# Shaping a minibinder for an ECF sigma factor

The target is an RNA polymerase sigma-70 factor (ECF subfamily) from Lentisphaerota.

Target sequence: MDDREAVFNHLIDEHLPMLRSVAYRITGNAADTDEAIQLALLSAWKKFDTFRGNAKMSSWVYRITVNASYDILRARERESRKLAAYATTPAVPENDSSDVERLEAAIAELPELYREAIVLGVLSDLDGRTAAERLGCSPNTLYQRIHKAKQLLRQTYREVQYE

Starting binder: PSLLAKMLAAAKKYEESGSEEDLDELHDLMVEFMEKNEDYAEMMKGMSEEDQEDLKEFIKEIIDELAEESKEGNGALRMFLLDFATPFPPQ

Co-folded model of the target and the binder:
Amino acid sequence: MDDREAVFNHLIDEHLPMLRSVAYRITGNAADTDEAIQLALLSAWKKFDTFRGNAKMSSWVYRITVNASYDILRARERESRKLAAYATTPAVPENDSSDVERLEAAIAELPELYREAIVLGVLSDLDGRTAAERLGCSPNTLYQRIHKAKQLLRQTYREVQYE
Amino acid sequence: PSLLAKMLAAAKKYEESGSEEDLDELHDLMVEFMEKNEDYAEMMKGMSEEDQEDLKEFIKEIIDELAEESKEGNGALRMFLLDFATPFPPQ
Repeated sequence: MDDREAVFNHLIDEHLPMLRSVAYRITGNAADTDEAIQLALLSAWKKFDTFRGNAKMSSWVYRITVNASYDILRARERESRKLAAYATTPAVPENDSSDVERLEAAIAELPELYREAIVLGVLSDLDGRTAAERLGCSPNTLYQRIHKAKQLLRQTYREVQYE
Repeated sequence: PSLLAKMLAAAKKYEESGSEEDLDELHDLMVEFMEKNEDYAEMMKGMSEEDQEDLKEFIKEIIDELAEESKEGNGALRMFLLDFATPFPPQ
């Protein structure tokens, strides 16, 4: 049995934990991670024949997984906008300054809990465990706060699509 | 300043200048971050040198695409850099 399914399944079994970790970093929750992995596997299966001479199997699947993860994020943002159409959304002030200044202002406007998570967990060179200790929370709690902070930033900063 | 702060500053310089040298600086900082960041360093230890270079090149491609979009002031590059610098989930 020389079938492409056996080769493909071996790739998936060997790399799935790493692929899940990458997808979870991007999507922020298990359900979206599972969906991103599912989409990545489908896409990889459809393109498996084009893989055969171009790159190592592991880096190719990594690229497809990152792309699928951002596709899930874009889909969730579209769903969020549809729901917001029934609710009043605070207007983001028109920005007279560069995008960097707008992001810094948006971070400063975050509730303290989420602002400190972004500042210590992402804007510093501290690893996640050290940042969580500094903030008096678990690494899981820090991680969830970081993803909530990013969600708020996307809504306040005006949502943009990843490619 | 942190490496993320340096990357954000390099992105700002590129947006103002359009200079390939400023984009190259952003690429170099991204590579330095991947090599020094504990999560990326651990992930890359399981990869061949060829795979590591492919990954770095893929991230550069994303940055280049988003840098072109950021000339329209949409913030996509900066949100990507925040996502890129976010710690991996704890096990």

All structures and binding effects here are computed estimates that would need confirming by experiment.

## The binder's tail and helices 3 and 5

Design 1 puts aspartate in place of the binder's loop residue Asn74, which grazes target Asp99, and leucine in place of Pro89, a tail residue resting on target Tyr24, Arg25 and Tyr143. Does it bind more tightly than the starting design?

Prediction: No, binding is essentially unchanged, and the starting design stays. Leu89 keeps both tyrosines but loses the arginine, suggesting that another nonpolar side chain can serve here.

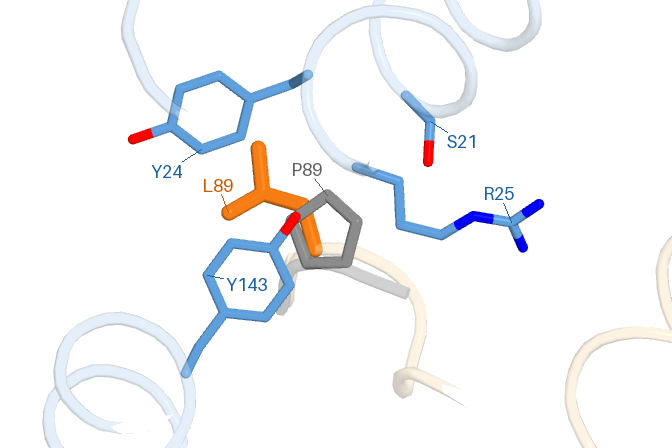
Leucine (orange) in place of Pro89 (gray), with target Tyr24, Arg25 and Tyr143 (blue). The close-ups each come from a single predicted structure, whose polar contacts are dashed; the text goes by what most predictions agree on, which may be fewer bonds.

Design 2 has phenylalanine in place of Glu38 in helix 3, near the like-charged target Asp127. It also has arginines in place of Phe84 and Ala85 in helix 5, which brush target Arg25 and Val122 respectively. Is complex formation favoured or disfavoured?

Prediction: Strongly disfavoured, and the edits are dropped. The binder cannot be placed reliably, so contacts offer no explanation.

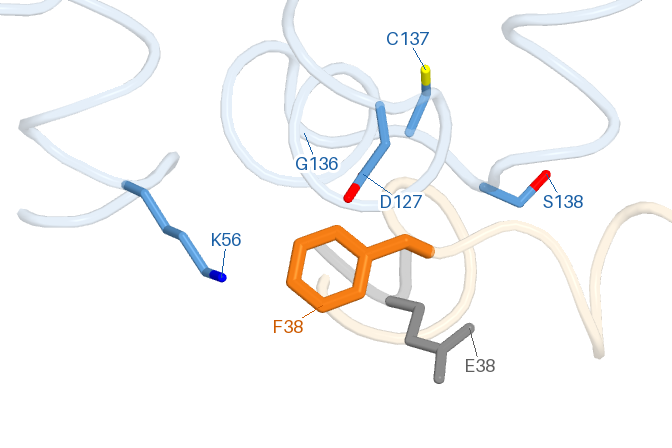
Phenylalanine in place of Glu38, with target Lys56 and Asp127.

## Helix 4, helix 5 and their connecting loop

Design 3 puts lysine in place of Ile62, a helix 4 residue that only skims target Val66. In which direction does affinity shift?

Prediction: Sharply upward, making this the best design so far. Lys62 hydrogen-bonds to target Asn67, while binder Met47 and Asp51 gain contacts with target Ser58. The long, polar side chain probably helps by reaching a partner that isoleucine cannot bond with.

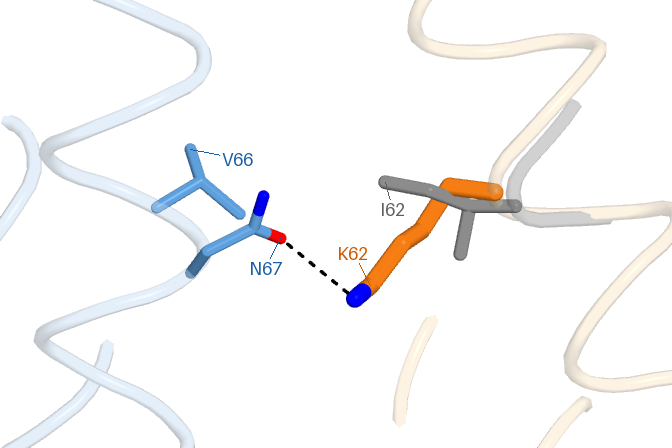
Lysine in place of Ile62, with target Val66 and Asn67.

Design 4 has glutamate in place of both Asp51 and Phe80. In helix 4, Asp51 hydrogen-bonds to the backbone of target Ser58 and Ser59; in helix 5, Phe80 leans on target Tyr70. Is the result a stronger or weaker binder?

Prediction: Weaker, so neither edit stays. Glu51 still bonds to target Ser58 but lets go of Ser59, and Glu80 hardly reaches the tyrosine. Either the extra length at position 51 or the lost aromatic contact could be responsible.

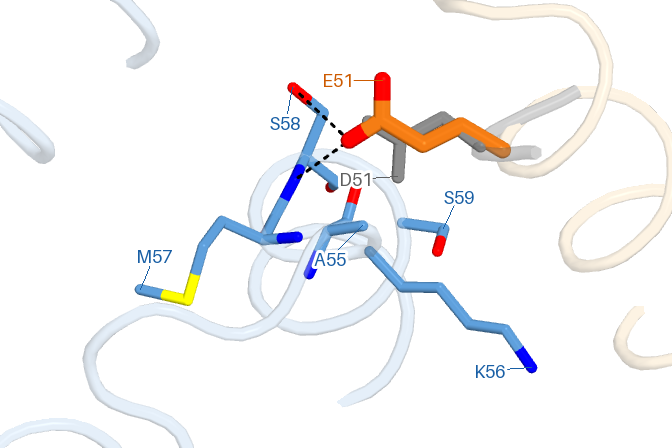
Glutamate in place of Asp51, with target Lys56, Ser58 and Ser59.

Design 5 combines glutamate in place of the serine-bonding Asp51, methionine in place of the lightly engaged Asn74, and alanine in place of Asp83. From helix 5, Asp83 forms salt bridges with target Lys150 and Arg154 and hydrogen-bonds to target Tyr70. Does this variant bind more tightly than the best design so far?

Prediction: No; binding is much weaker, and the edits are discarded. Ala83 makes none of those bonds, and Glu51 leaves the serines. Removing an acid from between positive charges is a plausible cost, though it is not tested alone.

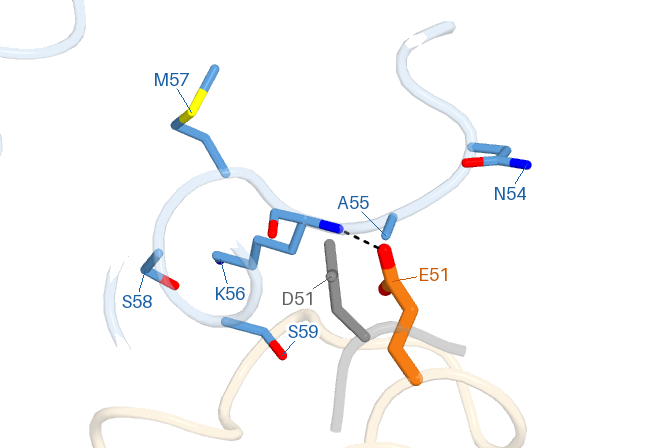
Glutamate in place of Asp51, with target Ala55, Lys56 and Ser59.

Design 6 edits helix 4 with arginine in place of Glu50, which grazes target Ala55 and Lys56, and valine in place of Glu72, which has no steady partner. Helix 5 gets glutamate in place of Met79, which nestles among target Lys150, Leu153, Arg154 and Tyr157. Is complex formation favoured or disfavoured?

Prediction: Disfavoured; nothing carries forward. Glu79 gains salt bridges with target Arg74 and Arg158 but loses Leu153 and Tyr157, while binder Arg50 sits beside the positive target Lys56. The new charge pairs may not repay the lost nonpolar contact and added repulsion.

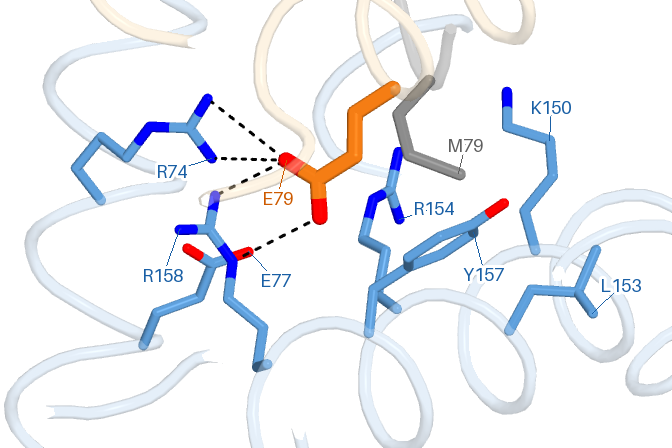
Glutamate in place of Met79, with target Arg74, Leu153, Tyr157 and Arg158.

Design 7 puts glutamine in place of Asp51, at the target serines, and glycine in place of Met79, against target Leu153 and Tyr157. It adds isoleucine in place of the tail's Pro90, which lies on target Pro139, Asn140 and Tyr143. Which way does affinity move?

Prediction: Steeply downward, and the edits are set aside. No dependable bound structure emerges, so the loss cannot be traced to any one edit.

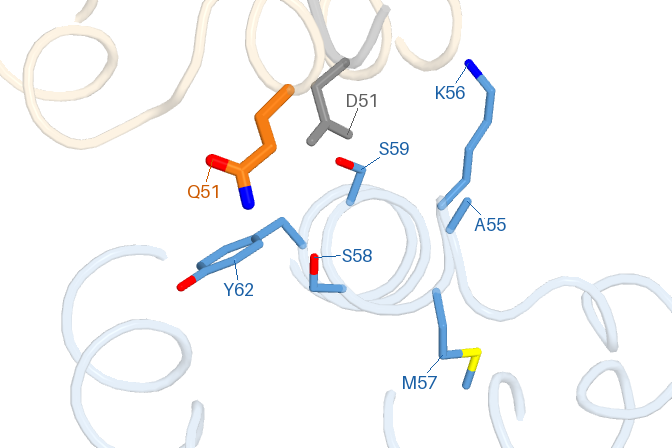
Glutamine in place of Asp51, with target Lys56, Ser58 and Ser59.

Design 8 has only methionine in place of Asn74, the loop residue that brushes target Asp99, Tyr157 and Gln161. Would you call it a stronger or weaker binder?

Prediction: Neither; it is comparable, and Asn74 stays. Met74 merely skims target Asp99. This suggests that the loss in design 5 comes from editing Asp51, Asp83 or both.

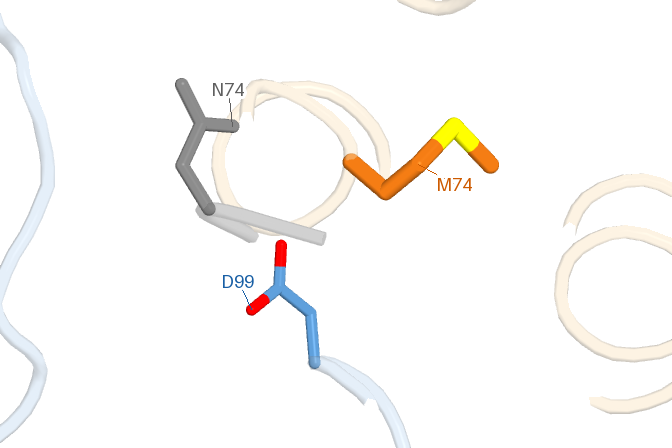
Methionine in place of Asn74 near target Asp99, with the old binder laid onto the new pose.

## Helix 1 and the surface around target Asp99

Design 9 puts lysine in place of both Glu15, in helix 1 near the like-charged target Asp99, and Pro87, in the tail against target Gly121, Gly128 and Ile146. Does it bind more tightly than the best design so far?

Prediction: No; binding is far weaker, and both edits are dropped. Lys15 forms a salt bridge with target Asp99, but Lys87 trades the proline's contacts for a bond to the backbone of target Leu126. Binder Asp51 also loses its bonds to the serine backbones, hinting that the binder sits differently.

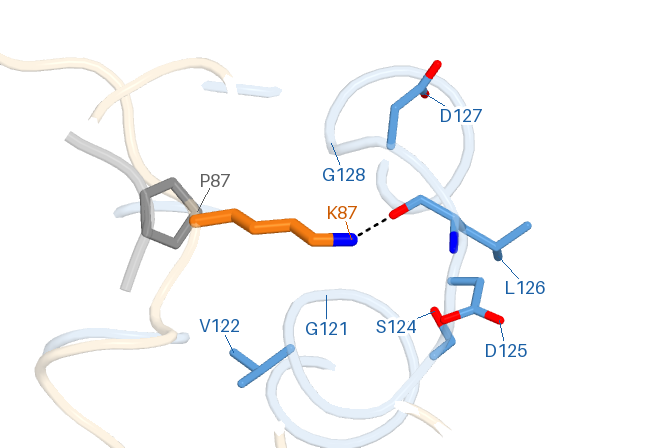
Lysine in place of Pro87, with target Gly121, Leu126 and Gly128.

Design 10 has leucine in place of Ala5, a helix 1 residue without a steady partner, and isoleucine in place of Arg78. From helix 5, Arg78 lies against target Val100 and Leu103 and forms a salt bridge with target Asp99. Is complex formation favoured or disfavoured?

Prediction: Favoured, and both edits join Lys62 in the best design so far. Ile78 touches the same residues without the salt bridge, and Leu5 grazes target Leu123. A compact hydrophobic side chain may suit this partly nonpolar patch, although the two edits are not separated.

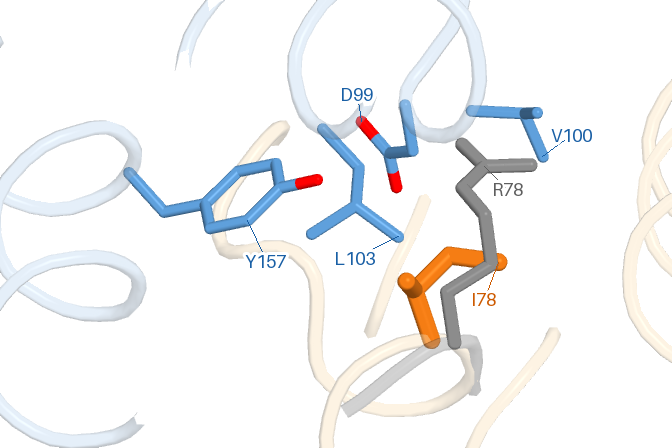
Isoleucine in place of Arg78, with target Asp99, Val100 and Leu103.

Design 11 puts glutamate in place of Lys12, which pairs with target Glu101 from helix 1. Helix 4 gets threonine in place of Asp54, which pairs with target Lys56 and Arg63, and alanine in place of Leu55, which rests on target Tyr62. Is this binder stronger or weaker?

Prediction: Weaker; none of the edits is kept. Those salt bridges vanish, Glu12 faces a like charge, and Ala55 falls short of the tyrosine. Any of these changes could contribute.

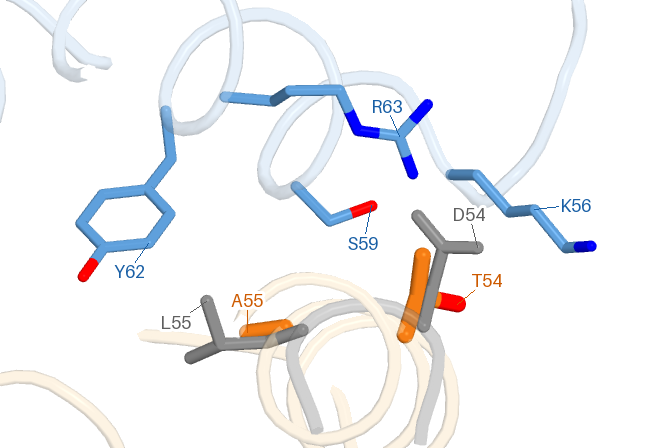
Threonine in place of Asp54 and alanine in place of Leu55, with target Lys56, Ser59, Tyr62 and Arg63.

## The long face of helix 4 and the base of the tail

Design 12 changes helix 4 with isoleucine in place of Leu55, methionine in place of Leu66 and tryptophan in place of Glu69. Leu55 meets target Tyr62, Leu66 has no lasting contact, and Glu69 just reaches target Arg74. Does affinity rise or fall?

Prediction: It likely rises, and all three edits carry forward. Ile55 adds target Ser59, Met66 reaches target Tyr70, and Trp69 spreads over target Leu73, Arg74 and Glu77. Binder Glu65 also gains a salt bridge with that arginine. Together, the edits probably help by covering more of the target helix.

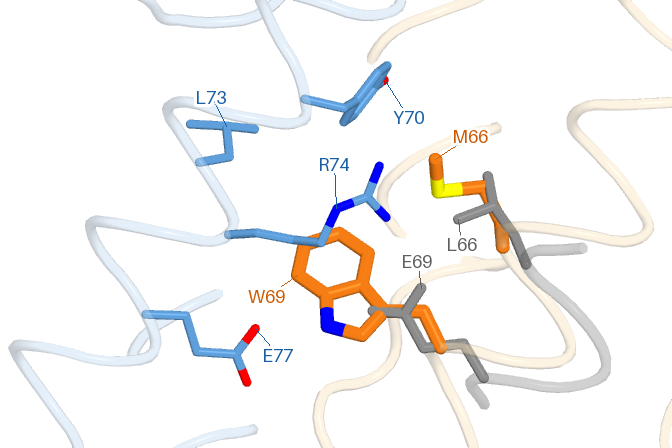
Tryptophan in place of Glu69 and methionine in place of Leu66, with target Tyr70, Leu73, Arg74 and Glu77.

Design 13 has leucine in place of Ile59, a helix 4 residue with no steady target contact, and valine in place of Thr86, a tail residue hydrogen-bonded to target Lys150. Does it bind more tightly than the best design so far?

Prediction: No, binding is about the same, and neither edit is adopted. Leu59 brushes target Tyr62. Val86 loses the bond to the lysine but meets target Val122 and Ile146, perhaps an even trade.

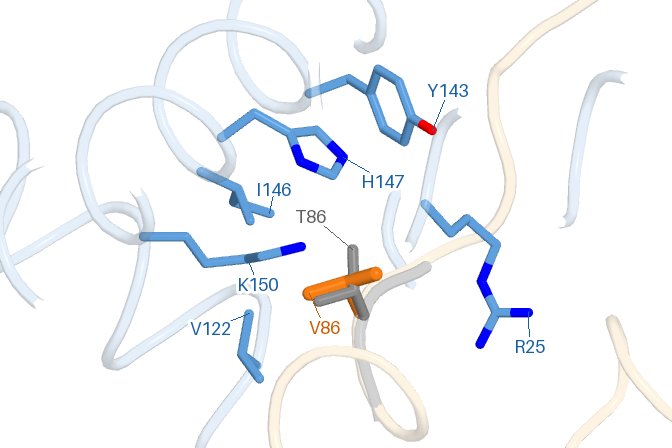
Valine in place of Thr86, with target Arg25, Val122, Ile146 and Lys150.

Design 14 puts valine in place of Phe58, which spans target Tyr62, Arg63, Val66 and Asn67 from helix 4. It adds aspartate in place of loop residue Gly75, near target Asp99, and leucine in place of Ile78, against target Asp99, Val100 and Leu103. Is complex formation favoured or disfavoured?

Prediction: Disfavoured, so the edits are left behind. Val58 loses target Val66 and Asn67, and Leu78 loses target Val100 and Leu103. Asp75 pairs with target Arg102 but sits near the acidic Asp99. Reduced nonpolar contact is a likely contributor.

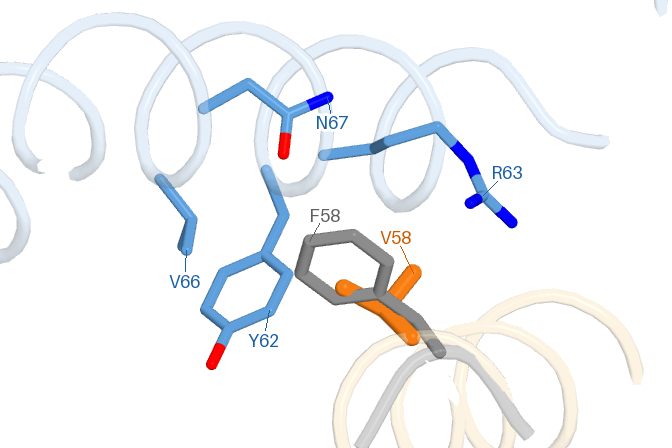
Valine in place of Phe58, with target Tyr62, Arg63, Val66 and Asn67.

Design 15 has glutamate in place of Asp54, which bonds to target Ser59 and Arg63; serine in place of Lys62, which bonds to target Asn67; and tyrosine in place of Ala85, which skims target Val122. In which direction does affinity shift?

Prediction: Downward, and the best design so far stands. Glu54 pairs with target Lys56 instead, and Ser62 has no steady partner, consistent with a need for reach there. Tyr85 bonds to target Asp125 while binder Ser2 and Leu3 lose their hold on that region, possibly displaced by the ring.

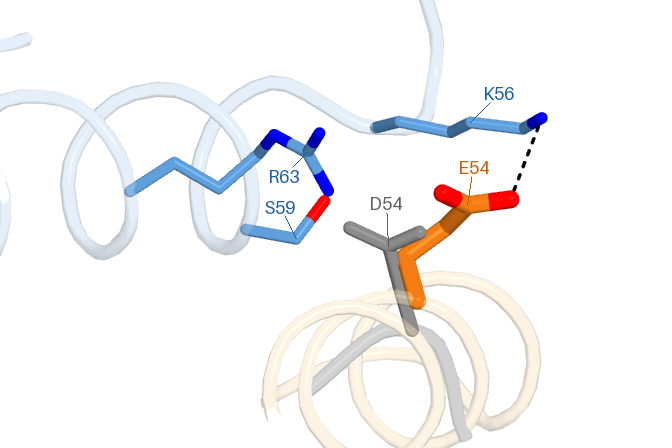
Glutamate in place of Asp54, with target Lys56, Ser59 and Arg63.

Design 16 puts aspartate in place of Glu15, near target Asp99, and leucine in place of Asp51, which hydrogen-bonds to target Ser58 and Ser59. Would you call the result stronger or weaker?

Prediction: Weaker, and both edits are dropped. Asp15 still faces a like charge, while Leu51 retains only target Lys56. The likelier cause is that leucine's side chain cannot hydrogen-bond to the serines.

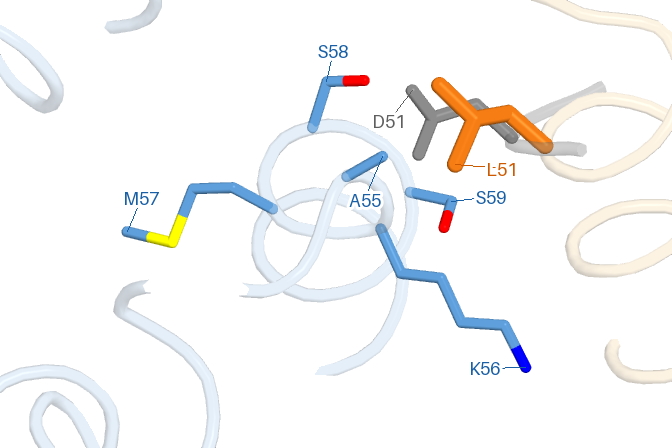
Leucine in place of Asp51, with target Lys56, Ser58 and Ser59.

Design 17 has glycine in place of Pro87, which sits against target Gly128 and Ile146. Does it bind more tightly than the best design so far?

Prediction: No, binding is essentially unchanged, and Pro87 stays. Gly87 gives up those contacts, but its backbone bonds to target Tyr143. The ring seems dispensable, so design 9 may suffer from lysine's bulk or charge here, or from its other edit.

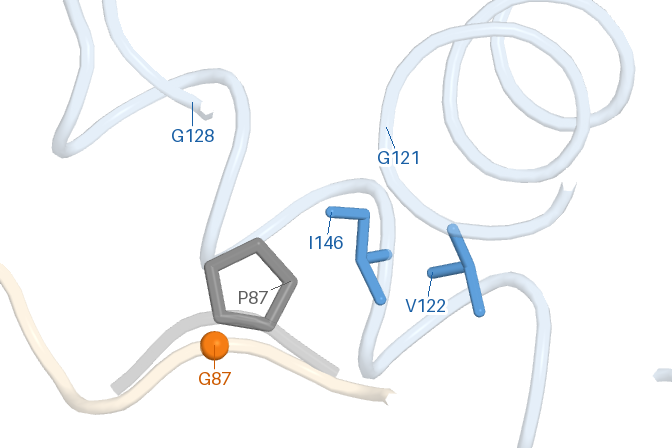
Glycine in place of Pro87, with target Gly128 and Ile146.

## The whole interface

The best design overall is design 12, predicted to bind far better than the start. It carries Leu5, Ile55, Lys62, Met66, Trp69 and Ile78.

Final binder: PSLLLKMLAAAKKYEESGSEEDLDELHDLMVEFMEKNEDYAEMMKGMSEEDQEDIKEFIKEKIDEMAEWSKEGNGALIMFLLDFATPFPPQ

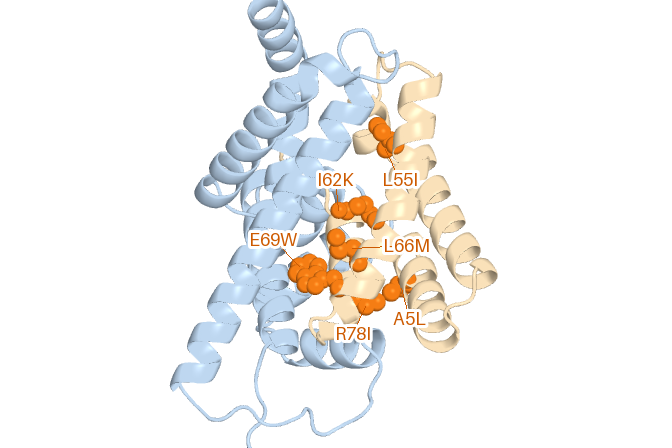
The final complex, with the target pale blue, the binder pale orange and side chains that differ from the start as orange spheres.

## What this target wants from a binder

The predictions favour broad contact between binder helix 4 and the target helix bearing Tyr62 and Tyr70. The clearest gain is a long hydrogen-bond donor, Lys62, reaching target Asn67. Around it, the better binders carry hydrophobic Ile55 and Met66 and aromatic Phe58 and Trp69. Short acids at binder positions 51 and 54 appear to fit target Ser58, Ser59 and Arg63.

In binder helix 5, the predictions favour nonpolar Ile78, Met79 and Phe80, with Asp83 facing target Lys150 and Arg154. Binder positions 59, 74, 86 and 89 tolerate the replacements tried, and position 87 accepts glycine.

The warnings all come from combined edits, so they are less certain. Avoid lengthening Asp51 or Asp54, removing the acid at 83, shrinking the side chains at 55, 58 or 62, and putting charges at 79, 80 or 87. Against this target, a new salt bridge is no assurance of better predicted binding when close contacts are lost along the way.